A lone phenylalanine, set on a strand among small nonpolar residues and several arginines, was the only aromatic side chain at this site on the DUF3168 domain-containing protein from Sphingomonas. The binder was a helical miniprotein of 89 residues. All structures and binding outcomes described here came from computation, and none was measured.

Target sequence: MSAGAVLYAATLAHLRRRTRVFAAPPLRAAMPRVTLDDPMLGAADASGVSGRVGTIAVTYTDVGEQPERLRALIVAVETAMETMPADLGAEGWRLAGLRLARSRLVRGKAEHWIGTSTFAVRMFRIN

Starting binder sequence: SKVKKFLKLVFKALGKYGGGEGISDEEVEEIKKFIKNITLNKEQYDIFKKFFLPPYEEVEKNPGKVSPKILELFRELHKFLEKQKKKFQ

Modelled complex:
């Protein structure tokens, strides 16, 4: 299992205990929708330590004149991410840090609203 | 090697800090001993910097949120990082 797959699975399980989250890609057009995107990780290795540094993001979509449901979901997800367990549950990977890097909510076409929470991640495994 | 042991020890401590666990007095003292006698190559410096600077910056933004011993450790590690940085300039 790749480091990204470990992070994705742990994050998905963590978020699903608190709110409905779809794997990416989503299977339905149900709204409001919260989707966990695949991580984007780069390697930072040295003898005895495997490191990964990058981002993991959550995308939110809804329809309506006001994005009130999305604002609530964004708060819920960003709050839940603050309590991500450091032990990622597989193959010895641990979080060294996970932090909200960017939070954005914009009006798309028609009555669509699109939000994104991007989290900076550092994770490692001692070999 | 001494450098491999140092990196393992420091990453274990950074992982504990990032996970909300306490870093033991023994771990703090062992890390302080290593930084007196360790020189990093470029690869080792780069990984150390990537994993250390973000939590260090958090600590310095709000130093009252950590114990005095942890604050001292992070400041000693920062001094160590700066000494190693000069090697690669």
């Amino acid at each position: 299992m790749s480091a990204g797959a470990v992070l994705y699975a742990a994050t998905l399980a963590h978020l699903r205990r608190r709110t409905r989250v779809f794997a990416a890609p989503p299977l339905r057009a149900a709204m409001p929708r919260v989707t966990l995107d695949d991580p984007m990780l780069g390697a930072a290795d040295a003898s005895g330590v495997s490191g990964r540094v990058g981002t993991i993001a959550v995308t939110y979509t809804d329809v309506g004149e006001q994005p009130e449901r999305l604002r609530a979901l964004i708060v819920a997800v960003e709050t839940a991410m603050e309590t991500m367990p450091a032990d990622l549950g597989a193959e010895g990977w641990r979080l060294a840090g996970l932090r909200l890097a960017r939070s954005r909510l914009v009006r798309g076409k028609a009555e669509h609203w699109i939000g994104t929470s991007t989290f900076a991640v550092r994770m490692f495994r001692i070999n | 090697s001494k450098v491999k042991k140092f990196l393992k020890l420091v990453f274990k401590a950074l992982g504990k800090y990032g996970g909300g666990e306490g870093i033991s007095d023994e771990e703090v003292e062992e890390i302080k001993k290593f930084i007196k006698n360790i020189t990093l190559n470029k690869e080792q410096y780069d990984i150390f910097k990537k994993f250390f600077l973000p939590p260090y910056e958090e600590v310095e933004k709000n130093p009252g949120k950590v114990s005095p011993k942890i604050l001292e450790l992070f400041r000693e590690l920062h001094k160590f990082l700066e000494k190693q940085k000069k090697k690669f300039q």

That phenylalanine was the target's F124. In the starting design, which served as the first baseline, binder helix 1 laid F11 against it and V49, while K4 and K8 reached the target's loop at G48. From binder helix 3, I47 covered the target stretch from A44 to V49, K50 met A44, F51 lay among the strand residues around V53 and F124, and P54 touched R122. The binder's loop residue E21 formed a salt bridge with the target's R94.

The mutant carrying G18S and G20R ranked higher than the starting design. In binder helix 1, G18 had only grazed the target's A96, whereas serine rested against it and hydrogen-bonded to the backbone of L95. In the adjoining loop, R20 brushed the target's E82, where glycine had made no lasting contact. Elsewhere, the backbone of binder G15 gained a hydrogen bond to R94, and K50 reached V53. The new hydrogen bonds plausibly helped, though neither swap was tested alone. Both were kept in the new baseline.

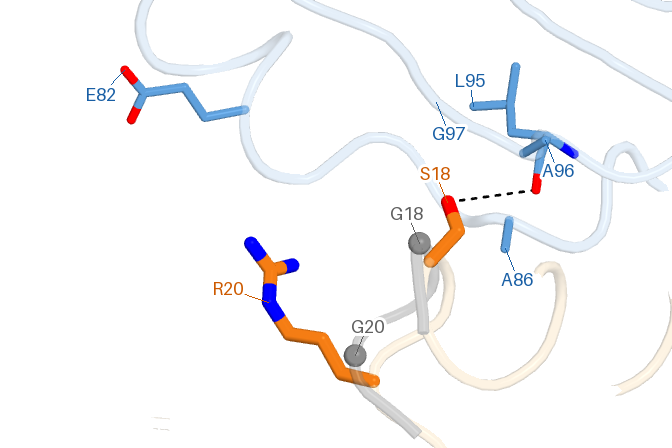
G18S and G20R near target E82, A86, L95, A96 and G97, with old side chains in gray, new ones in orange and target residues in blue. Here and below, any dashes link polar atoms that lie close in one sampled model; only those that persist from model to model count as bonds in the text.

Combining F11E with P54V gave far weaker predicted binding. Binder F11 had covered the target's V49 and F124, and P54 had leaned on R122. Glutamate would bring a charge to a greasy patch, and valine would remove proline's backbone constraint. The mutant could not be placed reliably on the target, so these remained possible causes, and both swaps were dropped.

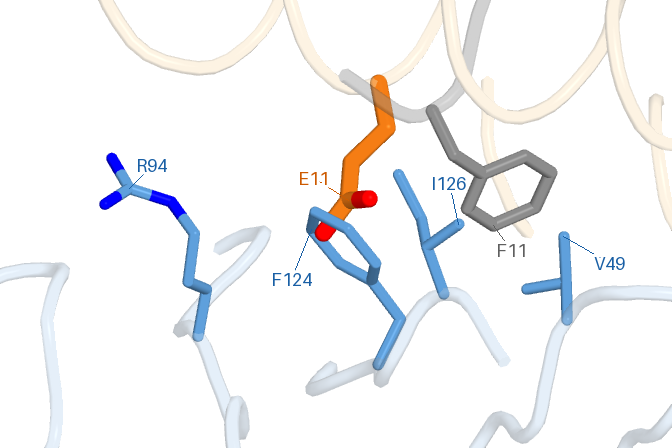
F11E overlaid on the baseline pose, with target V49, R94, F124 and I126.

K50D, in helix 3, was strongly disfavored by the calculation. The binder's lysine had lain along the target's A44 and V53, a contact its long hydrocarbon stem suits. Aspartate is short and oppositely charged, and the mutant had no dependable binding geometry. Lost reach or lost positive charge could have been responsible. Lysine stayed.

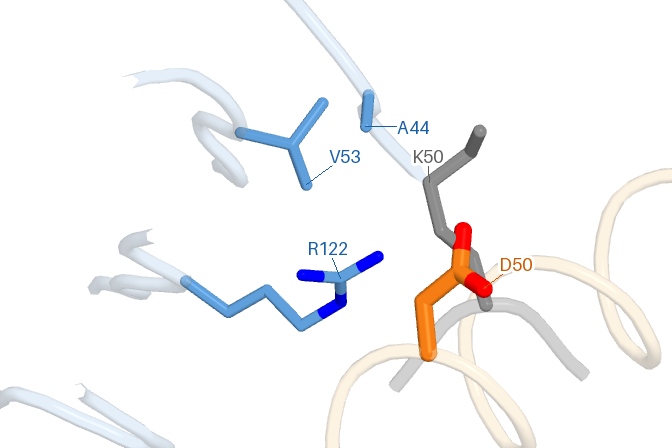
K50D beside target A44, V53 and R122.

The F51L mutant ranked far below the baseline. The binder's ring had spanned the target's G51, V53, A96, R122 and M123, and with leucine no convincing complex emerged. A target glycine leaves room for a broad, flat side chain to approach the strand. Since leucine is also nonpolar, the result suggested that size and shape mattered here beyond greasiness. F51 was retained.

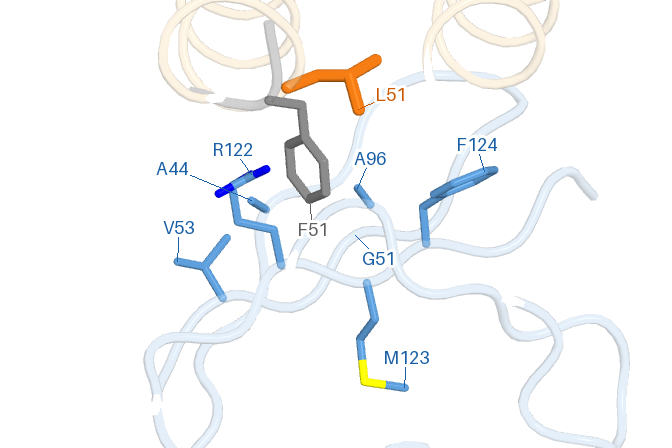
F51L overlaid on the baseline pose, with target A44, G51, V53, A96, R122, M123 and F124.

With S18L and G19Y together in helix 1, the binder was predicted to bind much more weakly. Leucine removed the hydroxyl from a residue that had hydrogen-bonded to the target's L95 backbone, and tyrosine added a large ring where G19 had skimmed A86. The mutant's position was uncertain. A lost bond or crowding could each explain that, and neither swap was kept.

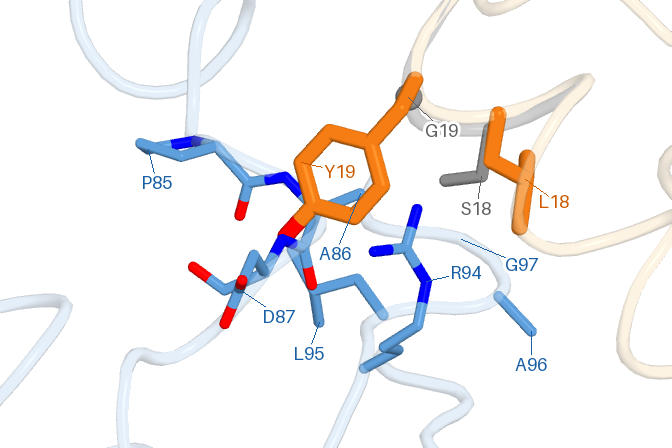
S18L and G19Y overlaid on the baseline pose, with target P85, A86, D87, R94, L95, A96 and G97.

P54K on its own lowered the ranking sharply. The binder's proline had offered a compact, uncharged surface to the target's R122, and the lysine mutant found no reliable fit. Lysine may have been repelled by the arginine, but the broader possibility, which also covered the earlier valine, was that proline shaped this part of helix 3. The baseline stood.

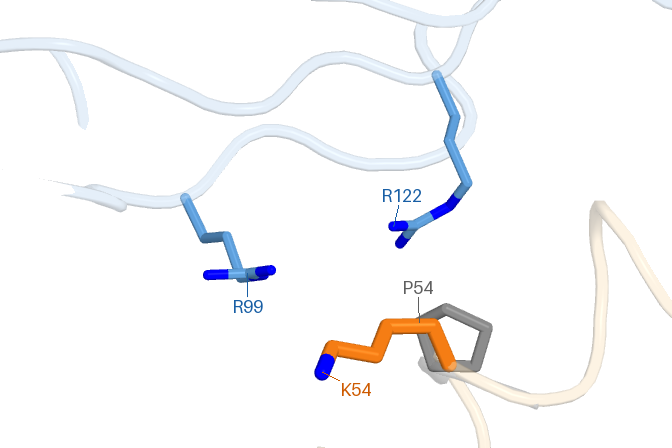
P54K near target R99 and R122.

The calculation heavily disfavored the pairing of K4Y and F51H. Binder K4, in helix 1, had touched the target's G48, while F51 had filled the patch around V53 and A96. Histidine kept a flat ring, but a smaller and more polar one that probably suited this surface less well. With no trustworthy model of the complex, the tyrosine's share was unknown. Both were discarded.

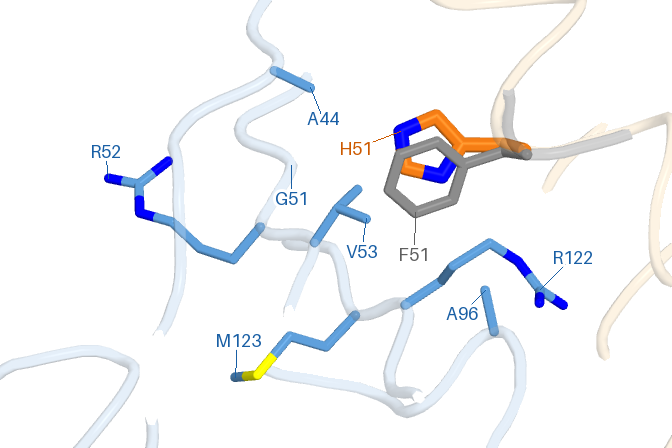
F51H overlaid on the baseline pose, with target A44, G51, R52, V53, A96, R122 and M123.

Predicted binding was also much weaker for F11Y with R20Y. The first swap added only a hydroxyl to the binder ring that faced the target's V49 and F124, and the second replaced an arginine in slight contact with E82. A hydroxyl can be costly to bury without a partner, but the mutant's placement was too doubtful to tell which swap mattered. Neither was adopted.

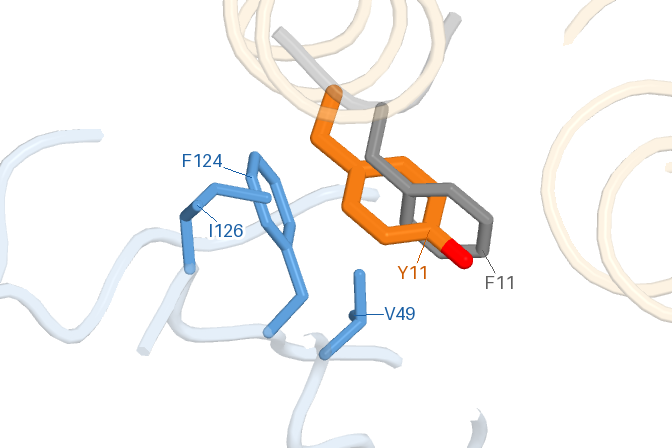
F11Y beside target V49, F124 and I126.

I47Y produced a mutant that ranked far lower. In helix 3, the binder's isoleucine had nestled against the target's A44, D45, A46 and V49. Tyrosine yielded no credible arrangement, perhaps because its long, rigid side chain could not fit this shallow surface without pushing the helix away. The swap was not carried forward.

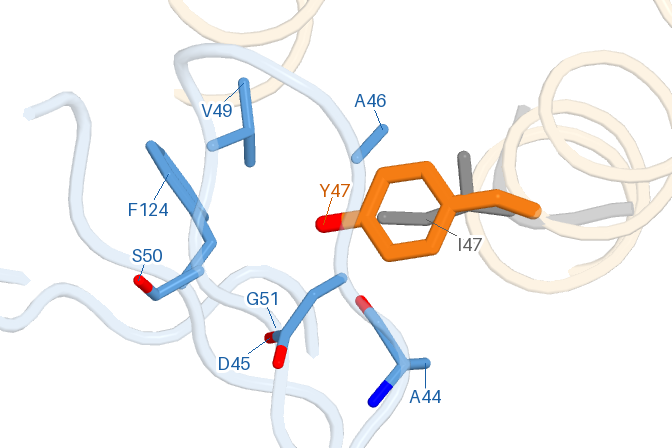
I47Y overlaid on the baseline pose, with target A44, D45, A46, V49, S50, G51 and F124.

A mutant with E21G and K50L was predicted to bind far more weakly. It lacked both the binder carboxylate that had paired with the target's R94 and the lysine that had lain over A44 and V53, and it did not dock convincingly. Like aspartate, leucine lacks lysine's length and positive tip, but the missing salt bridge could equally have caused the drop. The baseline was unchanged.

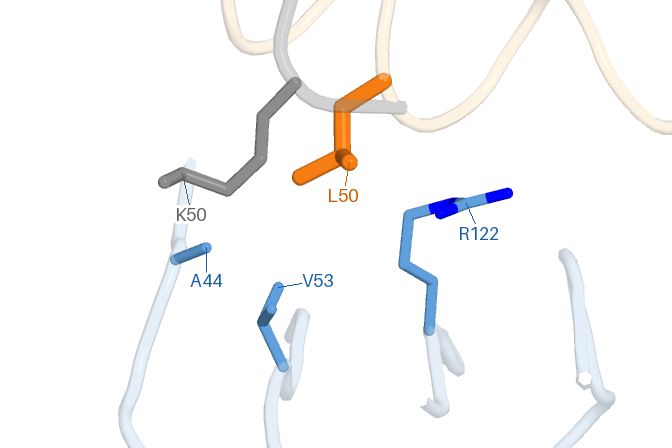
K50L beside target A44, V53 and R122.

Swapping in L7V and K16W, both in helix 1, cost a great deal in the ranking. Binder L7 had made only glancing contact with the target's A46 and V49, as had K16 with R94, so the contacts did not explain why the complex became uncertain. Valine's poorer fit to a helix or tryptophan's bulk might have disturbed the binder itself. Both were set aside.

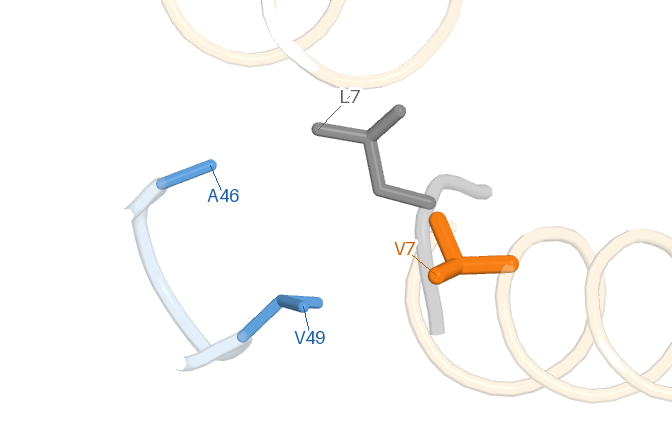
L7V near target A46 and V49.

F11R, made alone, left predicted binding much weaker. The binder lost the ring that had met the target's V49 and F124, and no well-defined complex replaced the old one. This isolated position 11 as sensitive. In line with the glutamate and tyrosine mutants, it suggested that the patch preferred a wholly nonpolar partner. F11 remained.

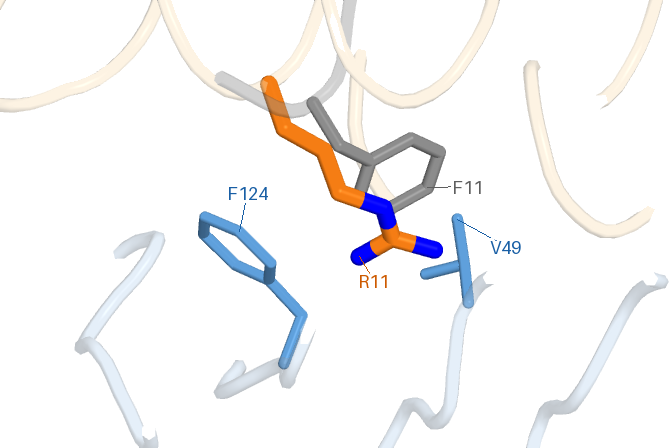
F11R overlaid on the baseline pose, with target V49 and F124.

K4R together with F51L ranked well below the baseline. Arginine preserved the binder's positive charge near the target's G48, while leucine again removed the ring from the V53 and A96 patch. The mutant had no reliable orientation. F51L alone had already done as much, so little was learned about arginine except that it offered no rescue. Neither swap was kept.

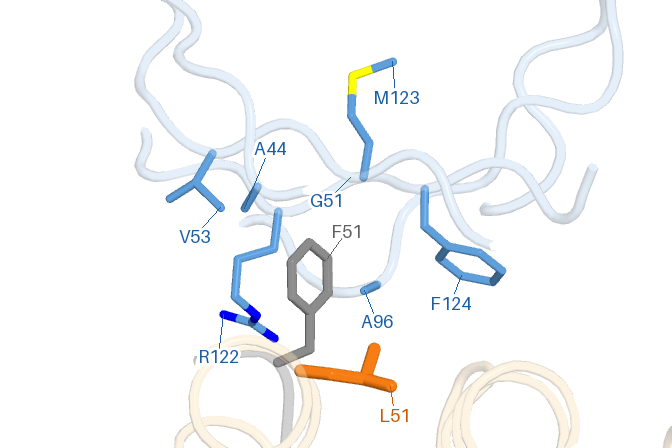
F51L overlaid on the baseline pose, with target A44, G51, V53, A96, R122, M123 and F124.

The mutant bearing K4I and P54K was strongly disfavored. Isoleucine replaced the binder lysine next to the target's G48, and lysine replaced the proline against R122. The binding mode was again unresolved. Because P54K had been enough by itself, this was weak evidence about position 4, and the baseline held.

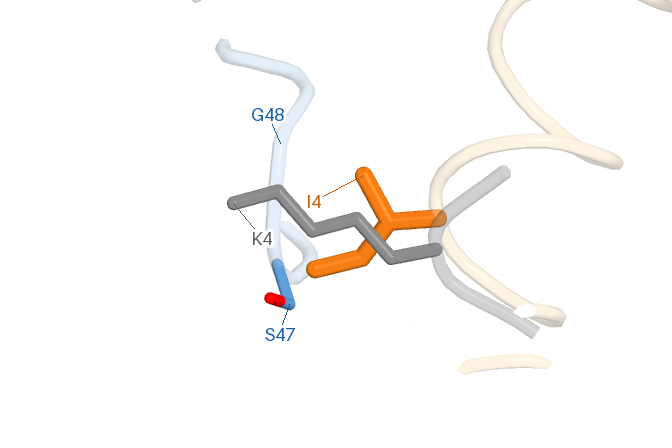
K4I overlaid on the baseline pose, with target S47 and G48.

For F11T with F51M, predicted binding fell steeply. Both of the binder's interface rings were gone, one from the target's V49 and F124, the other from the patch around G51 and V53. Threonine is small and partly polar, and methionine is nonpolar but narrow and flexible, so neither was likely to reproduce a ring's coverage. No dependable complex appeared, and both were dropped.

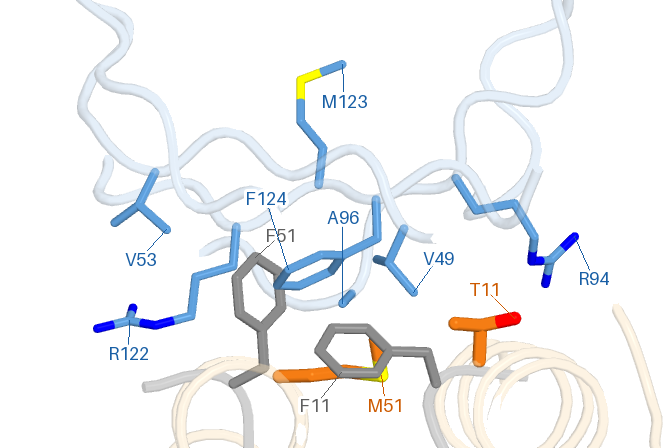
F11T and F51M among target V49, V53, R94, A96, R122, M123 and F124.

K16I combined with F51Y ranked much lower. Binder K16 had scarcely reached the target's R94, whereas F51 had lain close against the strands at G51, V53 and M123. That made the added hydroxyl the likelier problem, as it might have lacked room or a partner. The mutant could not be positioned with confidence, however, and isoleucine could not be excluded as the cause. Neither was retained.

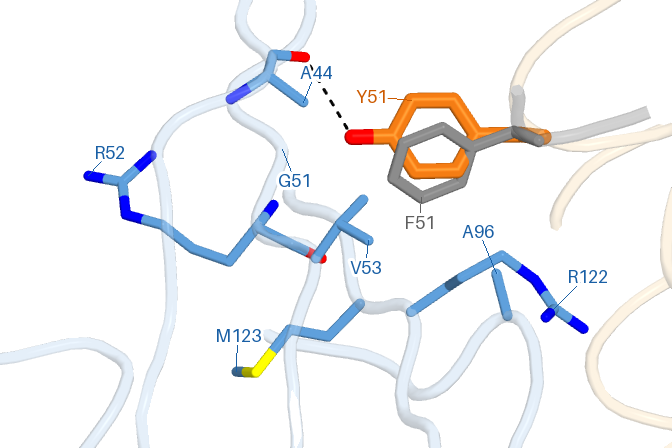
F51Y among target A44, G51, R52, V53, A96, R122 and M123.

The F51D and P54S mutant was predicted to bind far more weakly than the baseline. Both binder residues had contacted the target's R122, and aspartate could in principle have paired with it. Yet no stable placement was found, consistent with small polar groups being poor substitutes for the broad ring and the rigid proline. The swaps were discarded.

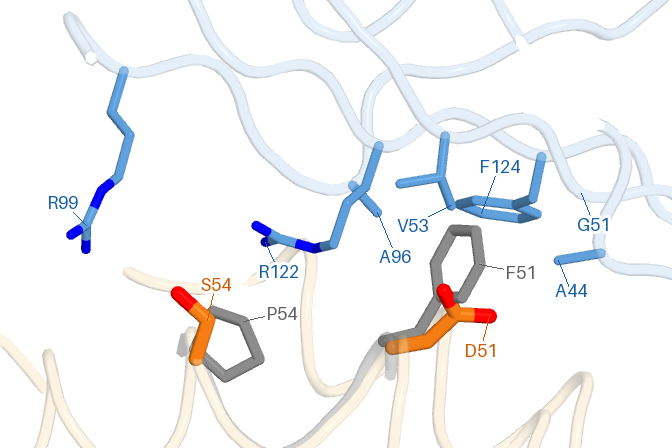
F51D and P54S overlaid on the baseline pose, with target A44, G51, V53, A96, R99, R122 and F124.

With I47L, predicted binding was far stronger. The binder's leucine kept isoleucine's contacts with the target's A44, A46 and V49, gave up D45, and the binder shifted on the target. Binder K4 now met I126 and hydrogen-bonded to the backbone of N127, and K12 came against R94. In exchange, K8 lost G48 and its own bond to N127, and F11 lost V49. Leucine matches isoleucine in size but branches farther from the backbone and suits a helix better, so it may have let the binder seat more comfortably without tyrosine's bulk. This mutant became the baseline.

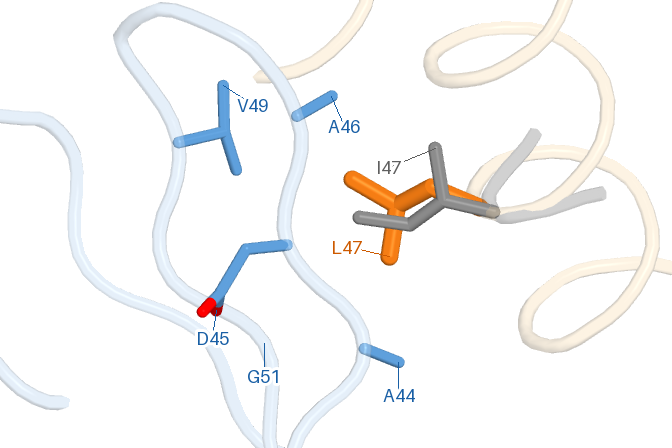
I47L beside target A44, D45, A46, V49 and G51.

The best design overall therefore carried G18S, G20R and I47L. It ranked far above the start, and its interface was modelled with confidence.

Final binder sequence: SKVKKFLKLVFKALGKYSGREGISDEEVEEIKKFIKNITLNKEQYDLFKKFFLPPYEEVEKNPGKVSPKILELFRELHKFLEKQKKKFQ

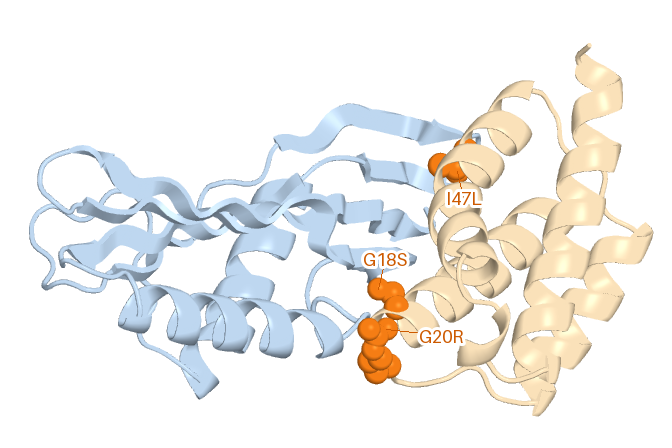
The whole final complex, with the target in pale blue, the binder in pale orange and the side chains that differ from the start as orange spheres.

In this model, binder S18 lay against the target's G97 and hydrogen-bonded to R99 and the backbone of L98, while G15 bonded backbone to backbone with A96. Binder E58 formed a salt bridge with R99. R20 rested on T83 but also put its positive charge close to R99, so its own value remained unclear.

The predictions favored a binder that covered the target's strands with closely fitted nonpolar side chains: phenylalanine at binder position 51 over G51, V53, A96 and R122 to F124, phenylalanine at 11 against F124, and leucine at 47 against A44, A46 and V49. They also favored keeping lysine at 50 along A44 and V53, and proline at 54 against R122. At the rim, a small hydrogen-bonding residue at 18 and an acid near the target's arginines appeared suitable, though neither was tested in isolation. The clearest things to avoid were leucine in place of the ring at 51, a charged side chain at 11, a bulky ring at 47, aspartate at 50 and lysine at 54.